The target was the Tol-pal system-associated acyl-CoA thioesterase from Pseudomonadota.

Target sequence: MTHKHQVDYRVYYEDTDAGGIVYHANYLRFAERARTEWLRDLGFNQSDLRKQNVLFVVRHITVDYKKPAMLDDVLNVVTTLDKIAGSSMVLTQNVMKNDEVAAHLSVAIVCINLEWKPVRIPDSIRKKLDK

Starting minibinder sequence: MELRIVRIRLEDGKFELEIDARGMGESLRRVVLSLVEYALSRYVKKGEKAKLKIKIKSKNLKEEDLEEIKKSLKRRFSGYDLDIKVEKS

Predicted starting complex, target first:
């Protein structure tokens, strides 16, 4: 079963540049928030995970910017798990404007401890992702 | 779209940013600064040394443009210990 998560974000003035479009870096911020909500919906908040010596950090992101988003757009961020390994996972995140992809992201994430050493993704999390 | 593809890699104290842009729009420098700011604020601890390698693909990119981007990065992020390299791809 493919895990899929969706969340909506309205574009506000703070998200847009002087040209009236969403800052390119803001798509990364929307995607990051979506990953946070994805974990939360699975039952895991990152502050509790940190207390358990578990962090998720990005190792690699590719963003393909396809169409600009503007003030008052509602962007639907769709997150899909592509691959999970011992200490890493790869996600696809599409930032949707209506039925069109505004930005396509590929995100490689590594599970680490507070000493910044790779660690195995906790079985409690892995078990939720295997469904 | 002026900016097509951005690739960010964060590993072993290296921060690499690759940008494929269709043109040298007036905002390219601001986009680069914004992406670097985002990545540094999330993935580089204060006081850590980091290599920042930026590769830009654009048809109208001049050496003067690369140098101006490098100067802007040094000025804007002077609080970090960065080894900055900006080059055409």

All structures and effects reported here were computed predictions, not measurements.

## Round 1

With binder leucine 3 to tyrosine and valine 6 to isoleucine, the interface was predicted to bind worse. Tyr3 kept its place against target His24 and Tyr65 and added a hydrogen bond to His24. Val6, in the binder's first strand, had paired backbones with target Val63 and rested on Tyr65, but Ile6 did neither. The larger side chain may have disrupted strand pairing.

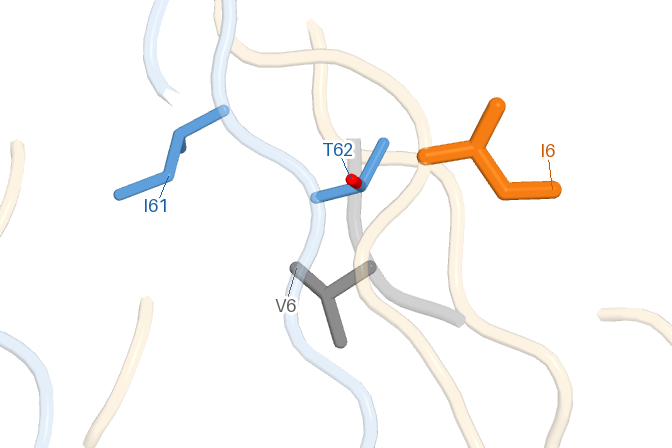
Valine 6 to isoleucine near target Ile61 and Thr62, with the old side chain gray, the new one orange and target residues blue. Dashes in these pictures mark polar contacts in a single prediction; the text counts only contacts that most of the models share.

## Round 2

Arginine 9 to valine and lysine 45 to arginine, built on the starting design, gave a weaker predicted binder. Val9 lost the arginine's contact with target His60, while loop position 45 had no stable contact either way. The binder moved, losing its hold on target Tyr65 and engaging Val58, Arg59 and Trp116 through residues 14 to 16.

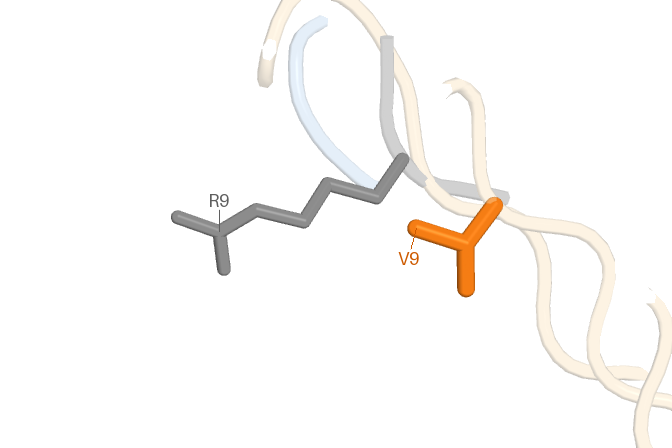
Arginine 9 to valine, with the old binder overlaid on the new pose.

## Round 3

Arginine 7 to isoleucine with arginine 9 to asparagine was neither a gain nor a loss in predicted binding. The arginines had lain against target Thr62 and His60. Their replacements bonded to the backbones of target Ile61 and Arg59, respectively, and binder Leu3 took over from Arg4 in pairing with target Tyr65. The strand apparently slid by one residue, exchanging old bonds for comparable ones.

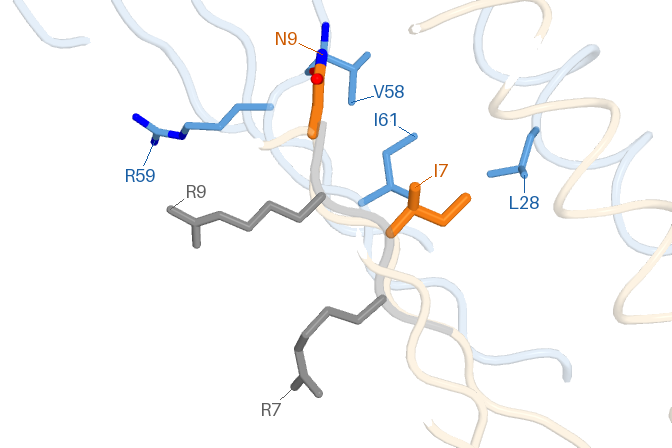
Arginine 7 to isoleucine and arginine 9 to asparagine, with target Leu28, Val58, Arg59 and Ile61.

## Round 4

Following arginine 4 to tyrosine and isoleucine 8 to arginine, predicted binding was greatly reduced. Both original residues had made backbone hydrogen bonds, to target Tyr65 and Ile61 respectively, and the variant could not be placed reliably. Burying a charge at position 8 was a plausible cause, although Tyr4 could have contributed.

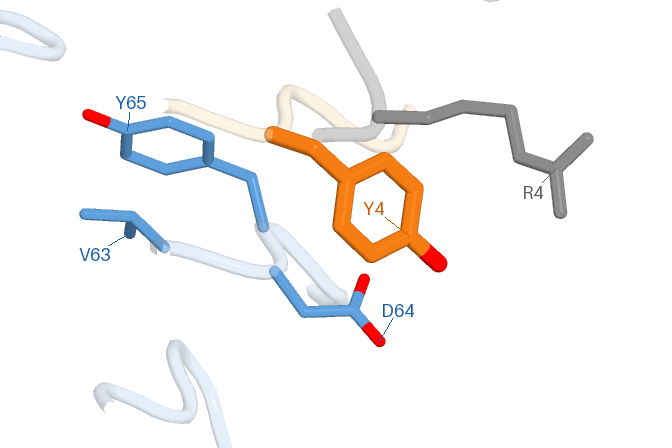
Arginine 4 to tyrosine, overlaid on the earlier pose, with target Val63, Asp64 and Tyr65.

## Round 5

When the binder took on leucine 3 to valine and isoleucine 8 to phenylalanine, its modelled engagement was preserved. Val3 still touched target His24 and Tyr65. Phe8 kept the backbone bond to target Ile61 and added side-chain contact with Leu28 and Ile61, suggesting room for a larger hydrophobic group. The starting design remained the current lead.

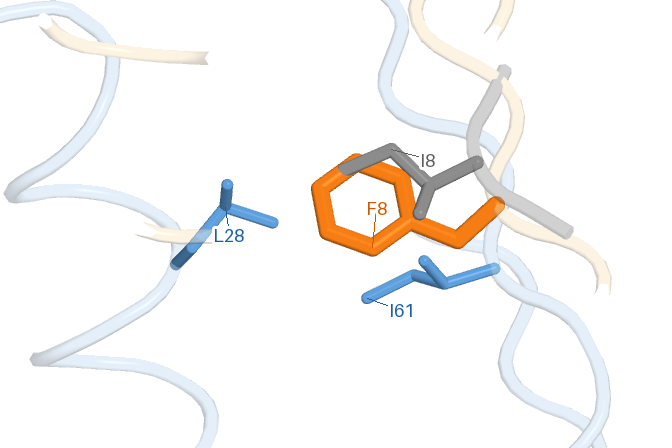
Isoleucine 8 to phenylalanine, with target Leu28 and Ile61.

## Round 6

In the presence of valine 6 to leucine and leucine 10 to methionine, predicted binding appeared diminished. Like Ile6 earlier, Leu6 lost target Val63 and Tyr65 and only grazed Ile61 and Thr62. Met10 reached target Val58 but lacked the backbone bond to Arg59. Position 6 again seemed to have little room to spare.

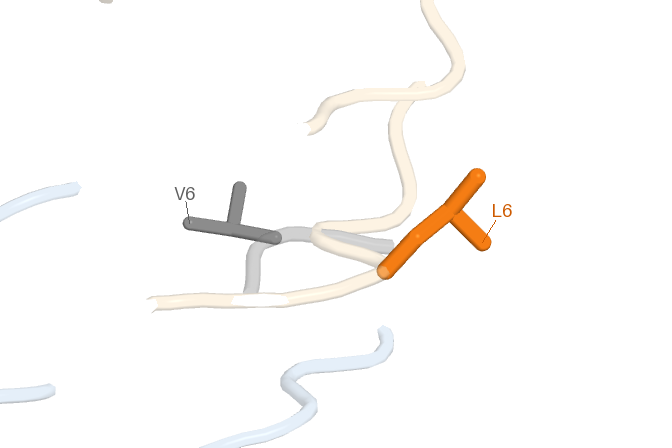
Valine 6 to leucine, with the old binder overlaid on the new pose.

## Round 7

For the isoleucine 8 to aspartate and leucine 35 to valine variant, computed binding was far worse. No dependable complex emerged. Ile8 had paired with target Ile61, and Leu35, in the binder's first helix, had covered target Ala25. Either charge at position 8 had now accompanied a collapse, consistent with a hydrophobic site, though shortening residue 35 may also have mattered.

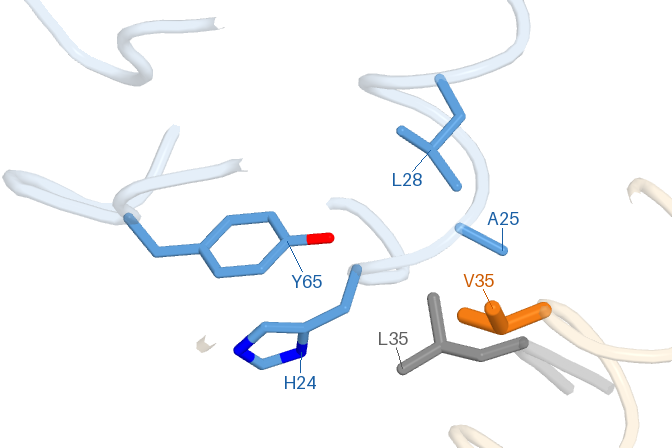
Leucine 35 to valine, with target His24, Ala25, Leu28 and Tyr65.

## Round 8

Leucine 10 to methionine, tyrosine 38 to phenylalanine and arginine 42 to glycine produced neither a stronger nor a weaker predicted binder. Met10 kept the backbone bond to target Arg59 this time, pointing to Leu6 as the likelier problem in round 6. Phe38 stayed against target Leu28 and Arg29 but could not hydrogen bond to Glu32. Gly42 gave up a salt bridge to target Glu32, perhaps offset by relief from repulsion with Arg29.

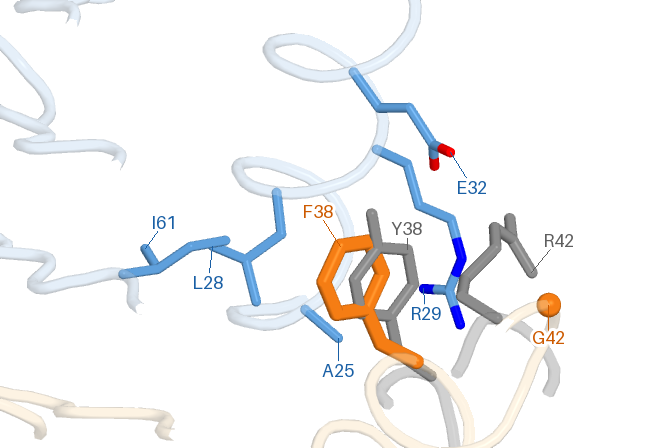
Tyrosine 38 to phenylalanine and arginine 42 to glycine, with target Ala25, Leu28, Arg29, Glu32 and Ile61.

## Round 9

Arginine 4 to aspartate with isoleucine 5 to lysine was a predicted improvement over the starting design. Asp4 retained the backbone bond to target Tyr65, settled against that residue and added a hydrogen bond to His24, for which a short acceptor is well suited. Lys5 lay along target Thr62 and Asp64, which isoleucine had only brushed, and its positive charge may have complemented the aspartate. The pair was carried forward as the current lead.

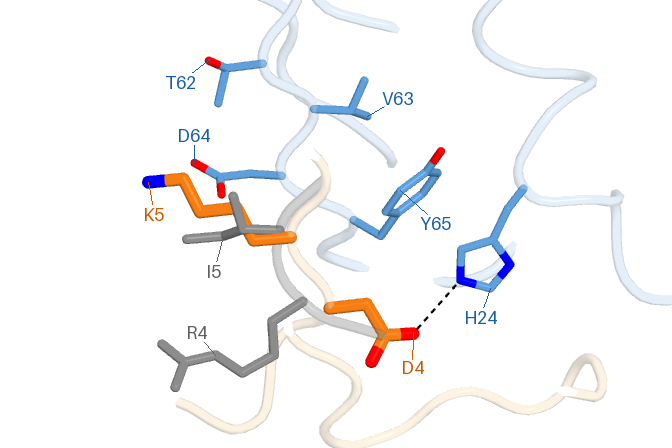
Arginine 4 to aspartate and isoleucine 5 to lysine, with target His24 and Thr62 through Tyr65.

## Round 10

Following methionine 24 to arginine and lysine 45 to aspartate, predicted binding was essentially unaltered. These binder loop positions lost their contacts with target His24 and Trp116, respectively. Binder Asp4 also lost its bond to target His24, while Leu3 gained one through its backbone, which may have compensated. Neither mutation was kept.

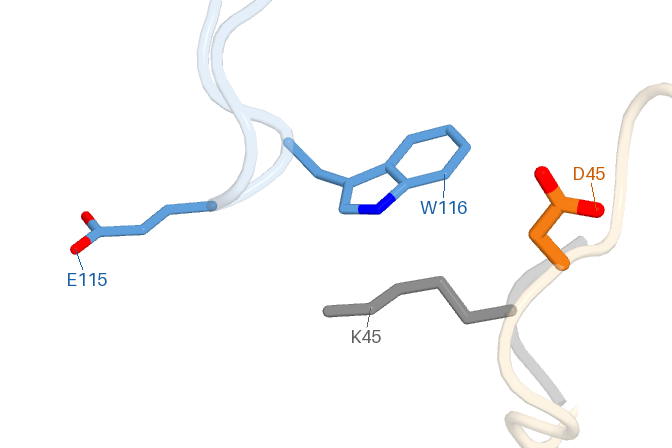
Lysine 45 to aspartate, with target Glu115 and Trp116.

## Round 11

With leucine 3 to histidine and aspartate 12 to proline, engagement was expected to be enhanced. Leu3 had been touching target Lys66, whereas His3 contacted both Tyr65 and Lys66 and hydrogen bonded to Asp64. Pro12 met target Trp116, where aspartate had made no lasting contact. Proline sits well against aromatic rings and can stiffen a loop, so either mutation could have helped. Both entered the current lead.

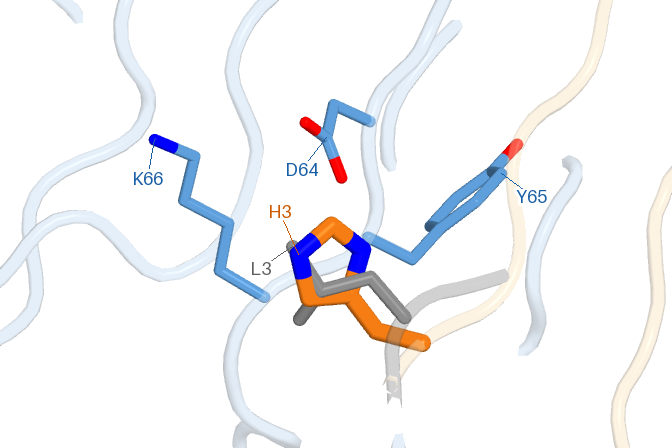
Leucine 3 to histidine, with target Asp64, Tyr65 and Lys66.

## Round 12

With lysine 5 to arginine, arginine 9 to glutamine and valine 31 to isoleucine, modelled binding appeared unaffected. Arg5 added a salt bridge to target Asp64, Gln9 hydrogen bonded to His60, and Ile31 kept valine's contact with His24. The new polar bonds may have merely replaced bonds to water, and binder Leu35 lost touch with target His24. The current lead stood.

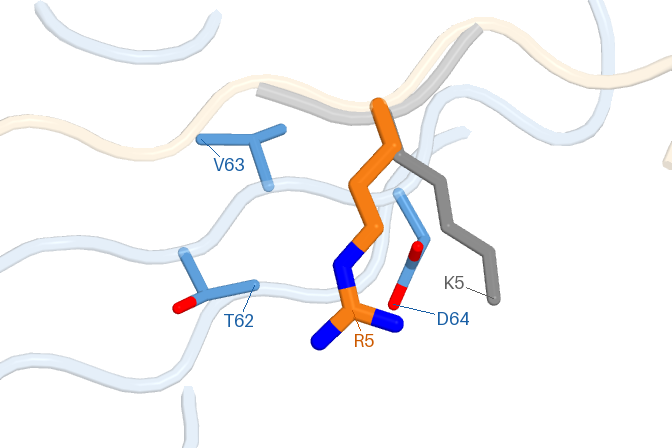
Lysine 5 to arginine, with target Thr62, Val63 and Asp64.

## Round 13

For lysine 5 to isoleucine, arginine 7 to lysine and glutamate 68 to asparagine, the interface was predicted to bind no differently. Ile5 still touched target Asp64. Lys7 kept target Thr62 but lost His60, and position 68, in the second helix, stayed out of contact. A charge at position 5 therefore seemed dispensable, hinting that Asp4 had mattered more in round 9.

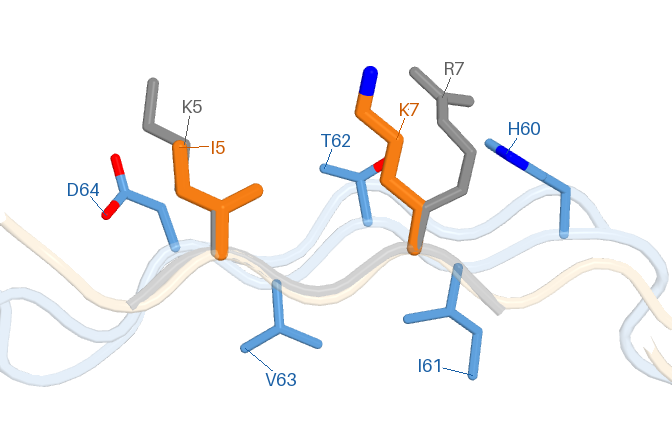
Arginine 7 to lysine and lysine 5 to isoleucine, with target His60 through Asp64.

## Round 14

Arginine 7 to asparagine, valine 31 to serine and tyrosine 43 to phenylalanine gave a variant predicted to match the current lead. Asn7 preserved the hydrogen bond to target His60 but no longer reached Thr62. Ser31 still touched target His24, and Phe43, like the tyrosine, only skimmed Val58. These positions appeared tolerant, and the mutations were set aside.

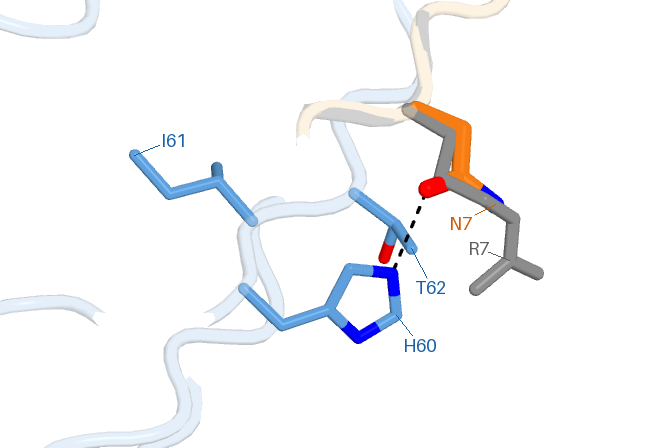
Arginine 7 to asparagine, with target His60, Ile61 and Thr62.

## Round 15

Valine 31 to methionine, serine 34 to asparagine and isoleucine 54 to valine together improved on the current lead in predicted binding. Ser34 had only grazed target His24 and Ala25. Asn34 hydrogen bonded to the backbone of both and lay against Tyr23 and Ala25, its longer amide apparently reaching groups that serine could not. Met31 maintained contact with target His24, and position 54, in the third strand, remained off the interface. Asn34 was the likeliest contributor but was not tested alone, and all three were carried forward.

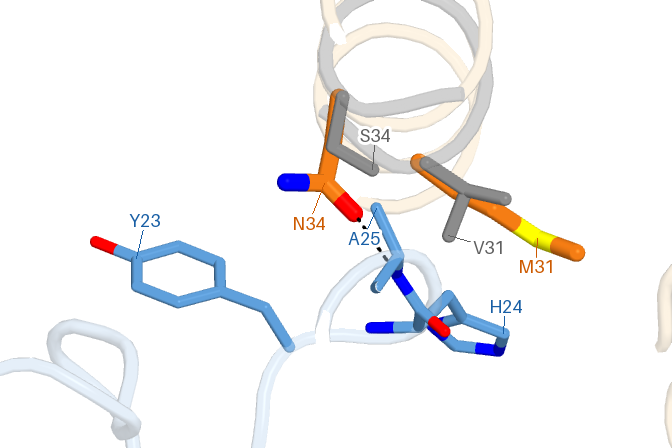
Serine 34 to asparagine and valine 31 to methionine, with target Tyr23, His24 and Ala25.

## Round 16

Following arginine 9 to tyrosine, glutamate 16 to glutamine and lysine 74 to glutamate, computed binding fell sharply. Tyr9 lost target His60, Gln16 came only into faint contact with Arg59, and position 74 made no stable contact. The binder repositioned toward target Val57, Val58 and Trp116, shedding contacts made by its own His3 and Asp4. The resemblance to round 2 suggested that a more hydrophobic residue 9 encouraged a different placement.

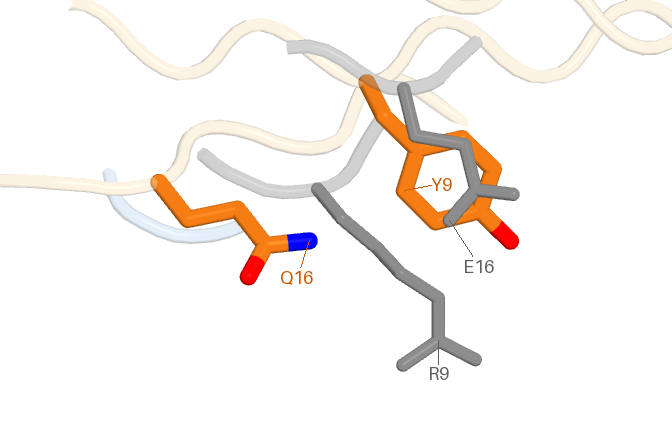
Arginine 9 to tyrosine and glutamate 16 to glutamine, with the old binder overlaid on the new pose.

## Round 17

With arginine 7 to lysine, arginine 29 to lysine and alanine 50 to threonine, engagement was expected to be preserved. Lys7 lost the hydrogen bond to target His60 and only brushed His60 through Thr62, again suggesting that these contacts were dispensable. Binder positions 29 and 50 had no lasting target contact before or after. The current lead was retained.

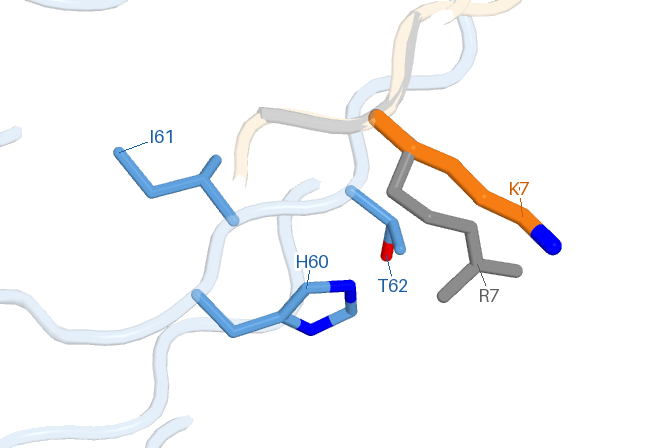
Arginine 7 to lysine, with target His60, Ile61 and Thr62.

## The resulting design

The best design came from round 15 and included the mutations of rounds 9 and 11. It was predicted to bind far better than the start, with a confidently modelled interface.

Final sequence: MEHDKVRIRLEPGKFELEIDARGMGESLRRMVLNLVEYALSRYVKKGEKAKLKVKIKSKNLKEEDLEEIKKSLKRRFSGYDLDIKVEKS

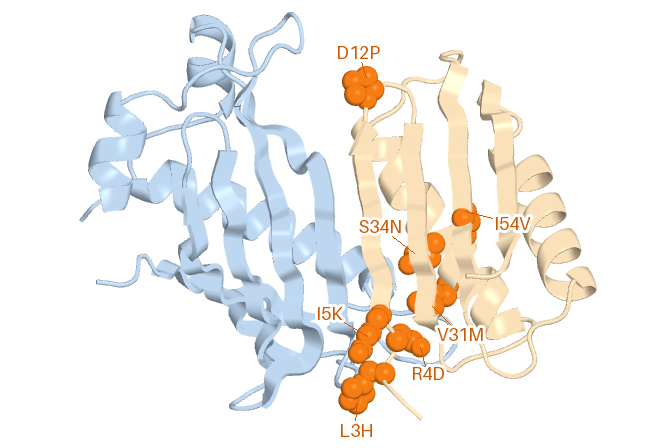
The final complex, with the target pale blue, the binder pale orange and mutated side chains as orange spheres.

## What the predictions favored

The predictions favored a binder strand paired along target Arg59 to Tyr65, with backbone bonds from binder positions 4, 6, 8 and 10. The preferred side chains were valine at 6, a hydrophobic residue at 8, and leucine or methionine at 10. At the strand's start, His3 lay against target Tyr65 and Lys66, and Asp4 bonded to His24. Pro12 accompanied a gain, although its contact with target Trp116 was not evident in the final model.

On the binder helix, the favored arrangement had Asn34 bonding to the backbone of target His24 and Ala25, hydrophobic Leu35 beside it, and an aromatic residue 38 over target Leu28 and Arg29. Binder positions 5, 7 and 31 accepted varied side chains, and the bonds to target Glu32 seemed optional.

The predictions disfavored isoleucine or leucine at binder position 6, a charge at 8, and valine or tyrosine at 9, where arginine, asparagine and glutamine were tolerated. Because mutations always came in groups, these preferences remained inferences.